User: The target is a putative restriction endonuclease domain-containing protein from Streptomyces.

Target sequence: MTSAPDYSQGINAERALKFAVQRIRGDRVQIIEGIIEPVSPTWDHERAAKLVRRQIENRVDELGCVEGSGNLDLPGSSNWYIPDIAVVPEELAKGGSALLPDQTLLIVEVTPESNAETDRIVKRRRYAEYGAPLYLLVDRIDHCVTLFSEPGKLGYTRVDGPYPFGTAVRLPVPFELDIDTSGLA

Starting minibinder: MTEEELEEIYADAAREFFERVKRRRERYRRRGHRYGFRHFPFRIDVSDLWAFILEYARRELRRRRR

Predicted complex (target, then binder):
């Protein structure tokens, strides 16, 4: 079932591999269910991410947090993600180490143009498994936005949406703000 | 050999692996895959990379007397 390295042997192949992959110069890479994929977003993808980021940034500052596309480690699995936006406490963002999904307040993923299954299913399940409280999926293929919350081992237990672009989506506590989706393409 | 030194050898191995991948992609493009005509999906399984890292590290450690 799993492609994850065996941690019972005292040699941490997962850690060594994740360390090695992050030392590659040039493209940043993710590890998604054992497959290493470079991160190479298009300008349309970047613009969609910016539209979300600009709406939350003031509130993020008020919460003593930062937002960015830093590395998230999913220990005990062959997964290492680079979300389009993750909101984390500023104190945890000091230094160069990857953070864990349950250390985020919000994760936002914008689907790529060609394969949404990763964001729609794989990352959603893994983020919930690792306790990320809020996952906002901006689906540019289906032109909708969905907020997943209340993470559990088998997935998120609350779903708000999917809402078509043009319908605002509410981020709950601690954000307590509406994301305007009318500008998303 | 320190853990840090071993980790740097692994990082060197990973960089070499990806350079070989880049060269393979470039050769693929030159052999008739015209601009914008065809996409070659690049998928690397962690087990393949790990196998390469271990072999590279084995050779490097032999060269350094462990």
């Amino acid at each position: 079932m799993t492609s994850a390295p065996d941690y019972s042997q005292g040699i941490n192949a997962e850690r060594a591999l994740k360390f090695a992959v992050q030392r590659i110069r040039g493209d940043r890479v993710q590890i998604i269910e054992g497959i290493i994929e470079p991160v190479s977003p298009t300008w349309d993808h970047e613009r969609a991410a910016k539209l979300v980021r600009r709406q939350i940034e003031n509130r993020v500052d008020e919460l003593g947090c930062v937002e960015g596309s830093g590395n998230l480690d999913l220990p005990g699995s062959s997964n290492w993600y680079i979300p389009d936006i993750a909101v984390v406490p500023e104190e945890l963002a000091k230094g160069g180490s990857a953070l864990l999904p349950d250390q985020t307040l919000l994760i936002v993923e914008v689907t790529p143009e060609s394969n949404a299954e990763t964001d729609r299913i794989v990352k959603r399940r893994r983020y919930a498994e690792y306790g990320a409280p809020l996952y906002l999926l901006v689906d540019r293929i289906d032109h909708c936005v969905t907020l997943f919350s209340e993470p559990g081992k088998l997935g998120y237990t609350r779903v708000d949406g999917p809402y078509p672009f043009g319908t605002a989506v509410r981020l709950p506590v601690p954000f307590e703000l509406d994301i305007d989706t009318s500008g998303l393409a | 050999m320190t853990e840090e030194e071993l980790e740097e050898i692994y990082a060197d191995a990973a960089r070499e692996f990806f350079e070989r991948v880049k060269r393979r992609r470039e050769r693929y493009r030159r052999r008739g895959h015209r601009y914008g005509f065809r996409h070659f999906p690049f998928r690397i399984d962690v087990s393949d990379l790990w196998a390469f890292i271990l072999e590279y590290a084995r050779r490097e450690l032999r060269r350094r007397r462990r």

Model: All structures and binding effects here are computed predictions, not experimental measurements.

User: The first mutant changes the binder with E3L, V46I and L49I. E3 grazes target R15, while V46 and L49, in the second helix, rest against target L17 and I36. V46 also makes a backbone hydrogen bond to target G34. Does it outperform the starting design?

Model: No, it is predicted to underperform. It has no reliable placement on the target, so its contacts are unknown. Isoleucine may fit poorly beside L17 and I36, but no single change can be blamed.

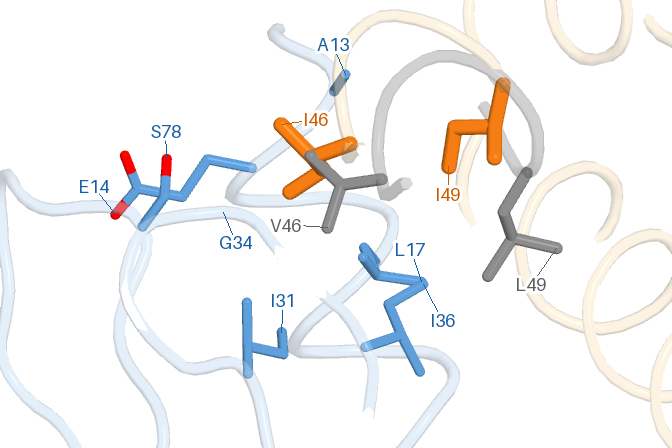
V46I and L49I near target L17, G34 and I36, with old side chains gray, new ones orange and target residues blue. These views use one predicted model apiece and draw its polar contacts as dashes; the text goes by what most predictions agree on, which may be fewer bonds.

User: Next are E8L, I44N and D45V. Binder E8 forms a salt bridge with target R23, loop residue I44 meets target I36 through both packing and a backbone hydrogen bond, and D45 brushes target G34 and I35. Does binding improve?

Model: No, predicted binding declines, and the pose is uncertain. Leucine cannot form the salt bridge, and asparagine is a polar partner for a greasy isoleucine, so either could contribute.

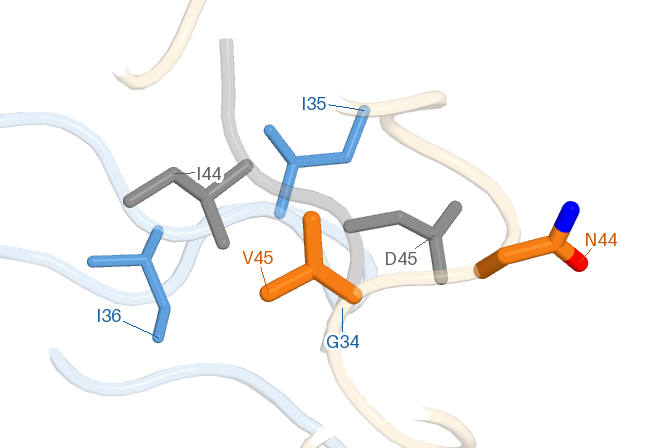
D45V and I44N beside target G34, I35 and I36.

User: Binder D45 lies at the edge of the interface and L49 against target L17 and I36. Does D45N with L49W bind more tightly?

Model: No, less tightly, according to the prediction. No dependable complex emerges. Asparagine preserves aspartate's shape, so I suspect the bulky tryptophan more.

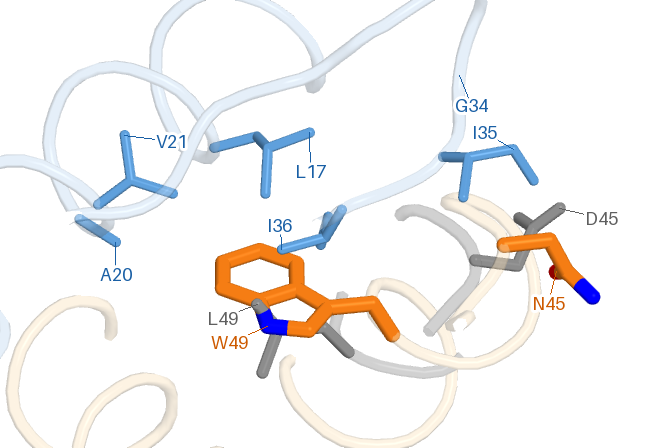
L49W and D45N with target L17, A20, I35 and I36.

User: Another mutant has A14V, R43D and D45F. Binder A14 sits against target A20, R43 lies along target I35, and D45 skims it. Does this retain less affinity?

Model: Yes, it is expected to retain less, and its position is unresolved. Valine may crowd A20, though the altered charges in the binder's loop could matter as much.

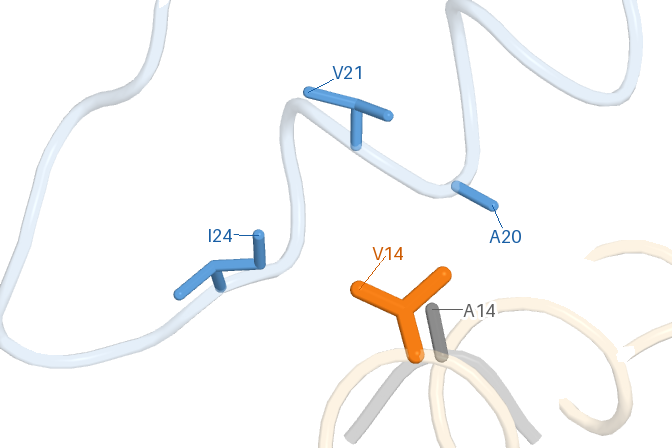
A14V facing target A20, V21 and I24.

User: Binder A11, in the first helix, touches target R23, and V46 nestles among target L17, G34 and I36. What do A11P and V46A do to binding?

Model: They weaken it in the prediction, leaving no trustworthy pose. Proline lacks the backbone hydrogen a helix needs, making it a likelier culprit than the trimmed valine.

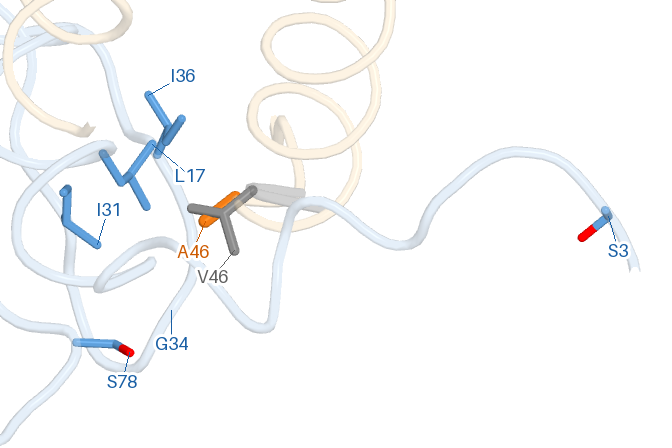
V46A near target L17, I31, G34 and I36.

User: How do E7Y, A11Y and I53F affect recognition? Binder E7 pairs with target R15 and leans on F19, A11 meets target R23, and I53 only grazes target L17 and A20.

Model: Predicted recognition suffers, with no clear docking arrangement. The added aromatic rings may be too bulky to lie against the target's helix. The starting design remains the current lead.

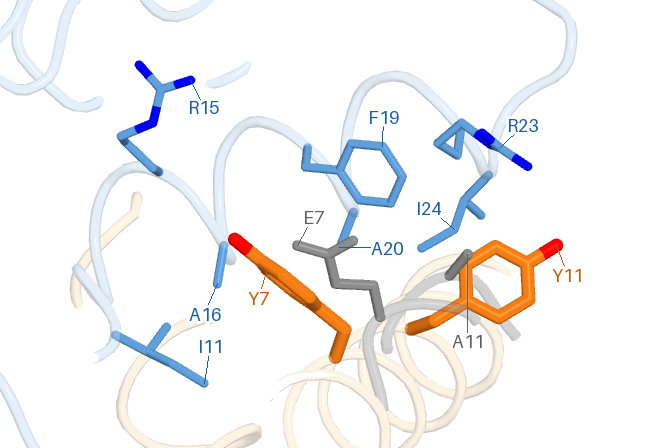
E7Y and A11Y alongside target R15, F19, A20 and R23.

User: Binder E3 is just within reach of target R15, while W50 covers target A13, A16 and L17. Does E3V with W50F outperform the current lead?

Model: No, it underperforms in the modelling, and where it sits is unclear. Phenylalanine may cover that hydrophobic patch less fully than tryptophan, although E3V could also contribute.

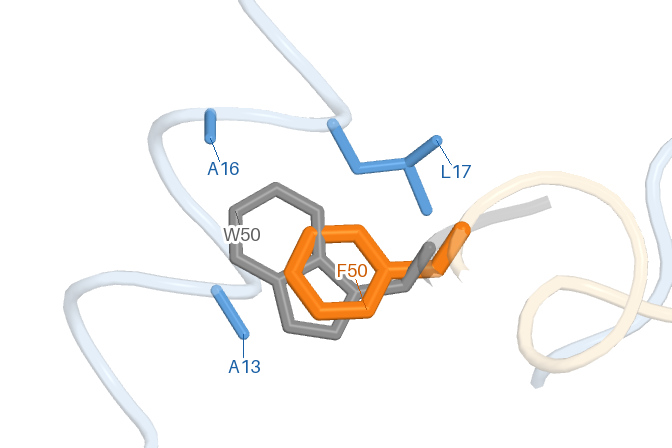
W50F by target A13, A16 and L17.

User: Take E8M and F18L. Binder E8 pairs with target R23, and the F18 ring presses on target I24 and I36. Is binding improved?

Model: No, computed binding declines, without a convincing pose. The mutant gives up both a charge and a broad ring, and either loss might explain it.

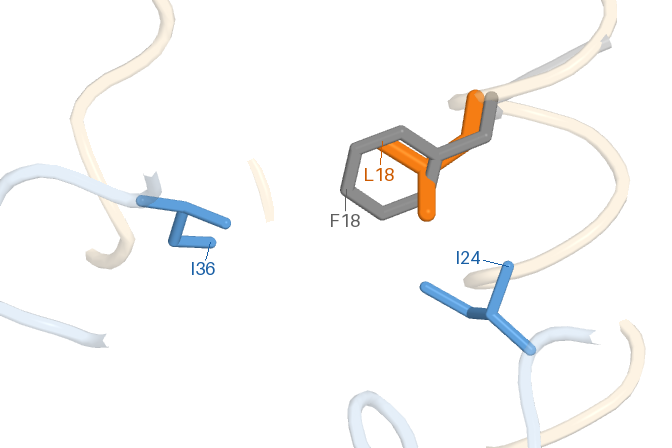
F18L near target I24 and I36, with the mutant laid onto the earlier design's pose.

User: Now A11S, F42Y and L49F. Binder A11 touches target R23, F42 has no lasting contact, and L49 meets target L17 and I36. Is binding tighter?

Model: No, it is predicted to be looser, and the placement is doubtful. Position 49 may have little room for a ring, and serine is less favorable than alanine in a helix.

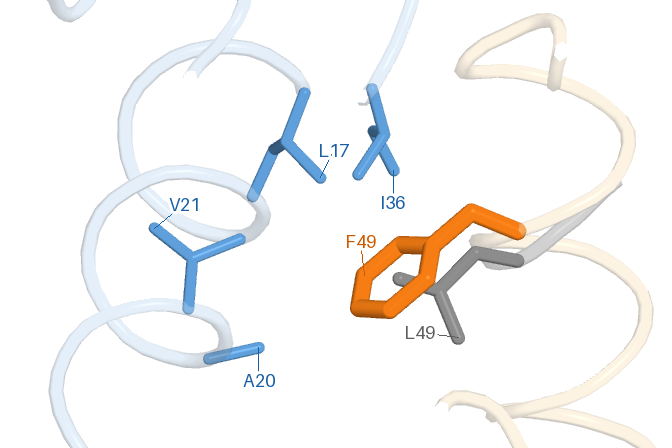
L49F among target L17, A20, V21 and I36.

User: Binder I44 and L49 both rest on target I36. Does pairing I44R with L49F leave less affinity?

Model: Yes, predicted affinity is lower, with no settled binding mode. Arginine would bring charge to a hydrophobic surface. Every mutant replacing L49 has lost ground, suggesting leucine fits best, though that position never changes alone.

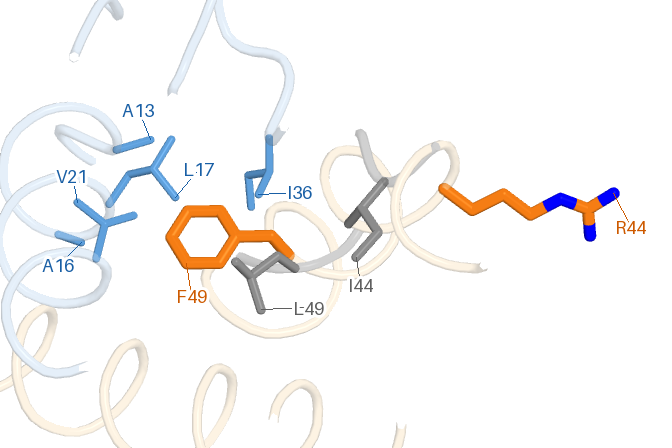
L49F and I44R near target L17, V21 and I36.

User: Binder E7 touches target R15 and F19, and I53 brushes target L17 and A20. What do E7N and I53V do?

Model: They are expected to weaken binding, and the complex is poorly defined. Both side chains are shorter and may fall short of the target. The current lead is still the starting design.

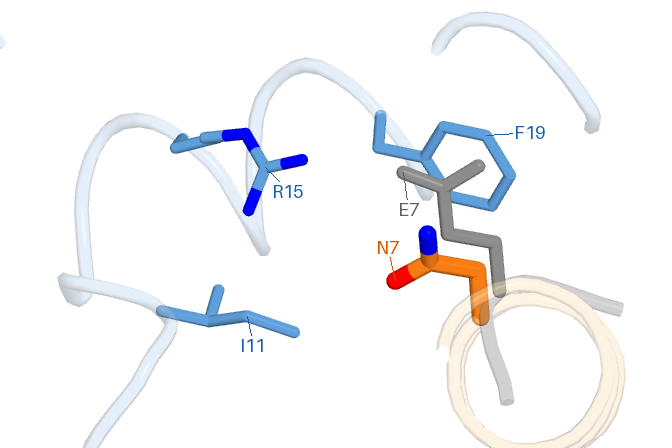
E7N near target I11, R15 and F19.

User: Binder F18 lies against target I24 and I36, and R43 against target I35. What is the effect of F18Y and R43K on recognition?

Model: Predicted recognition improves greatly, and both changes carry into the current lead. The pose shifts. Y18 keeps target I24, trades I36 for D27 and V29, and hydrogen-bonds to D27, while K43 stays on I35. Binder R15 gains packing against target R23, and binder F42 reaches target P38. Tyrosine plausibly suits a spot where hydrophobic residues border an acidic one, but its share cannot be separated from lysine's.

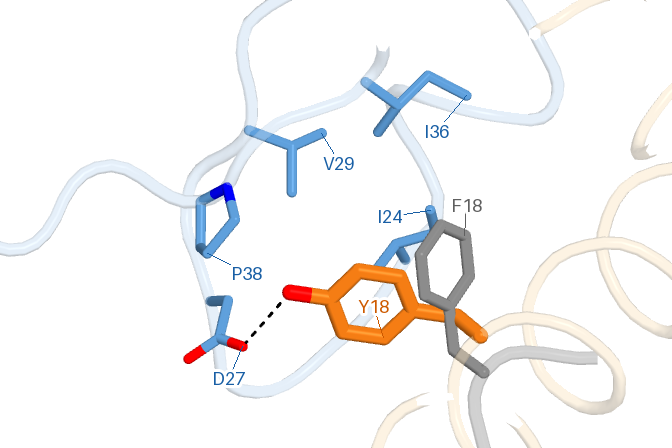
F18Y with target I24, D27, V29 and I36.

User: In this lead, binder E3 touches target S3. Binder R15 hydrogen-bonds to the backbone of target R23 and lies against both R23 and the like-charged R25. Does E3T with R15K outperform it?

Model: No, it is predicted to underperform. Binder T3, L6 and Y10 pick up target I11, but K15 loses the hydrogen bond and packing while staying near R25. Keeping the repulsion without those compensations probably costs more than I11 offers.

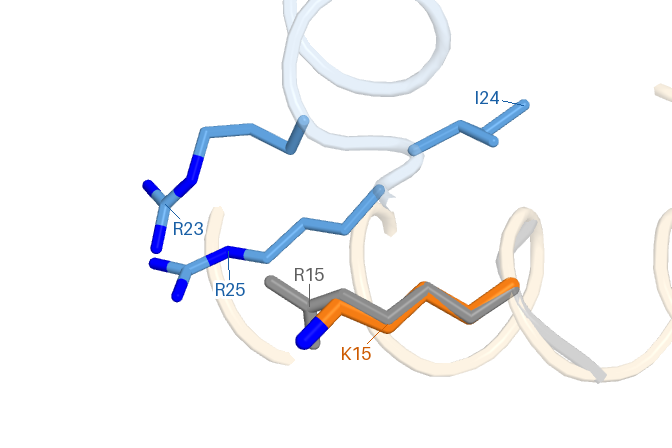
R15K beside target R23, I24 and R25.

User: Consider E7Q, Y18H and K22P. Binder E7 rests on target F19, Y18 hydrogen-bonds to target D27, and K22 forms a salt bridge with D27. Does binding improve?

Model: No, predicted binding declines sharply, and no credible pose remains. Histidine and proline may together undo the hold on D27, and proline may also distort the first helix.

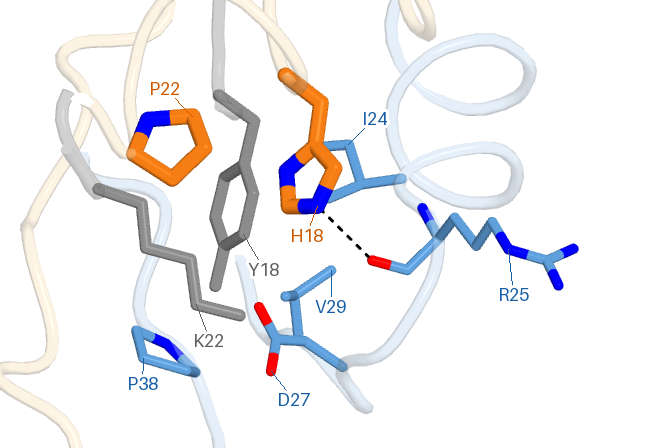
Y18H and K22P near target I24, D27 and V29.

User: What about E3Q, D45A and V46A? Binder E3 meets target S3, D45 meets target I35, and V46 contacts target L17, G34 and I36. Is binding tighter?

Model: No, modelled binding is about as tight, so the current lead stays. Q3 has no consistent partner, and A45 just skims target G34 and I35. A46 loses L17 but keeps I36 and the backbone hydrogen bond to G34. These side chains seem dispensable here, which supports suspecting the proline in the earlier A11P and V46A mutant.

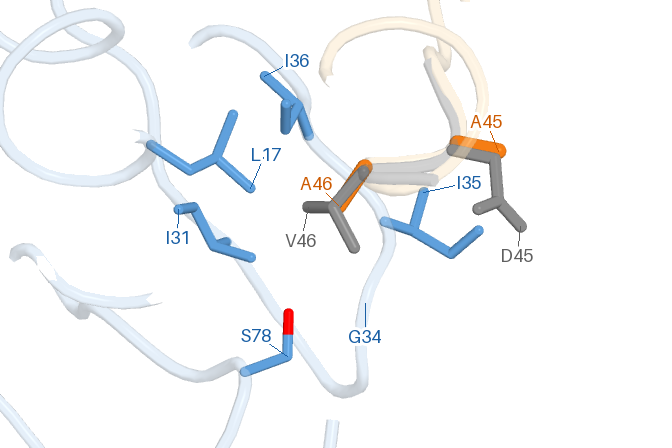
V46A and D45A by target L17, G34, I35 and I36.

User: Then E7L, R15Q and I53M. Binder E7 leans on target F19, R15 bonds to target R23's backbone while close to R25, and I53 grazes target A20. Does this retain less affinity?

Model: No, it is predicted to hold more, and it becomes the current lead. L7 spans target I11, A16 and F19, while M53 reaches target A16 and L17. Q15 lies against target R25 and hydrogen-bonds to its backbone. Binder E3 gains target I11 and a salt bridge with target R15, while binder A11 loses target R23 and binder A14 loses target A20. Broader hydrophobic coverage and relief of the repulsion are both plausible reasons, though no change is isolated.

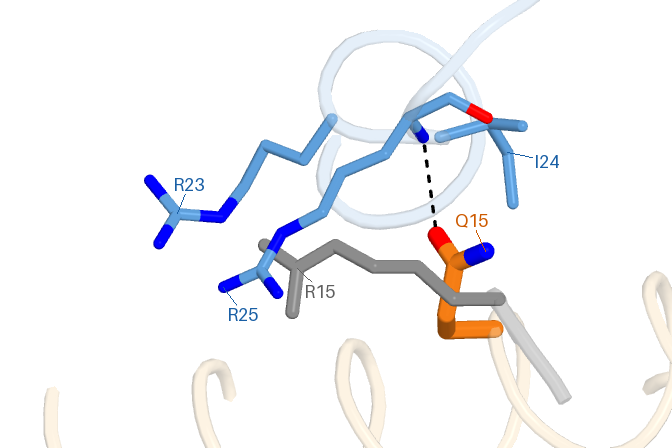
R15Q next to target R23, I24 and R25.

User: Which design is best overall, and what does this target want?

Model: That last mutant, carrying E7L, R15Q, F18Y, R43K and I53M, is predicted to bind far better than the start, with a confidently modelled interface.

Final sequence: MTEEELLEIYADAAQEFYERVKRRRERYRRRGHRYGFRHFPFKIDVSDLWAFMLEYARRELRRRRR

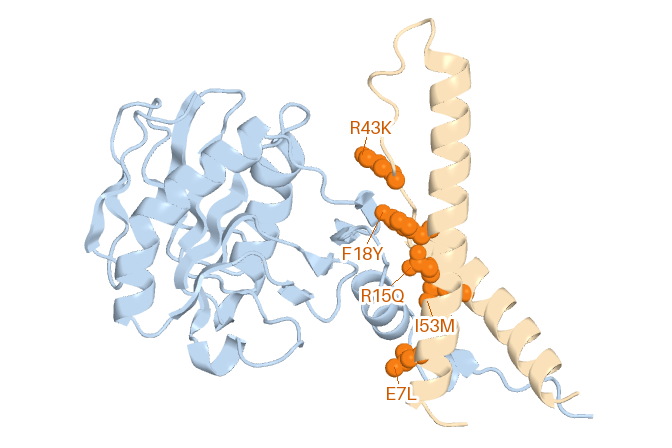
The final complex, with the target pale blue, the binder pale orange and side chains that differ from the start as orange spheres.

The predictions favor hydrophobic cover over the target's helix around A13, A16, L17 and F19, supplied by binder L7, L49, W50 and M53. They also favor backbone hydrogen bonds from binder I44 and V46 to target I36 and G34, with a hydrophobic side chain at 44 and some freedom at 45 and 46.

Around that core, the favored binder has tyrosine at 18 and lysine at 22 for target D27, neutral glutamine at 15 beside target R25, and glutamate at 8 for target R23. Since changes always come in groups, the cautions are inferences: avoid proline in the first helix, extra bulk at 11, 14 or 49, polar residues at 44, smaller side chains at 18 or 50, and positive charge facing target R25.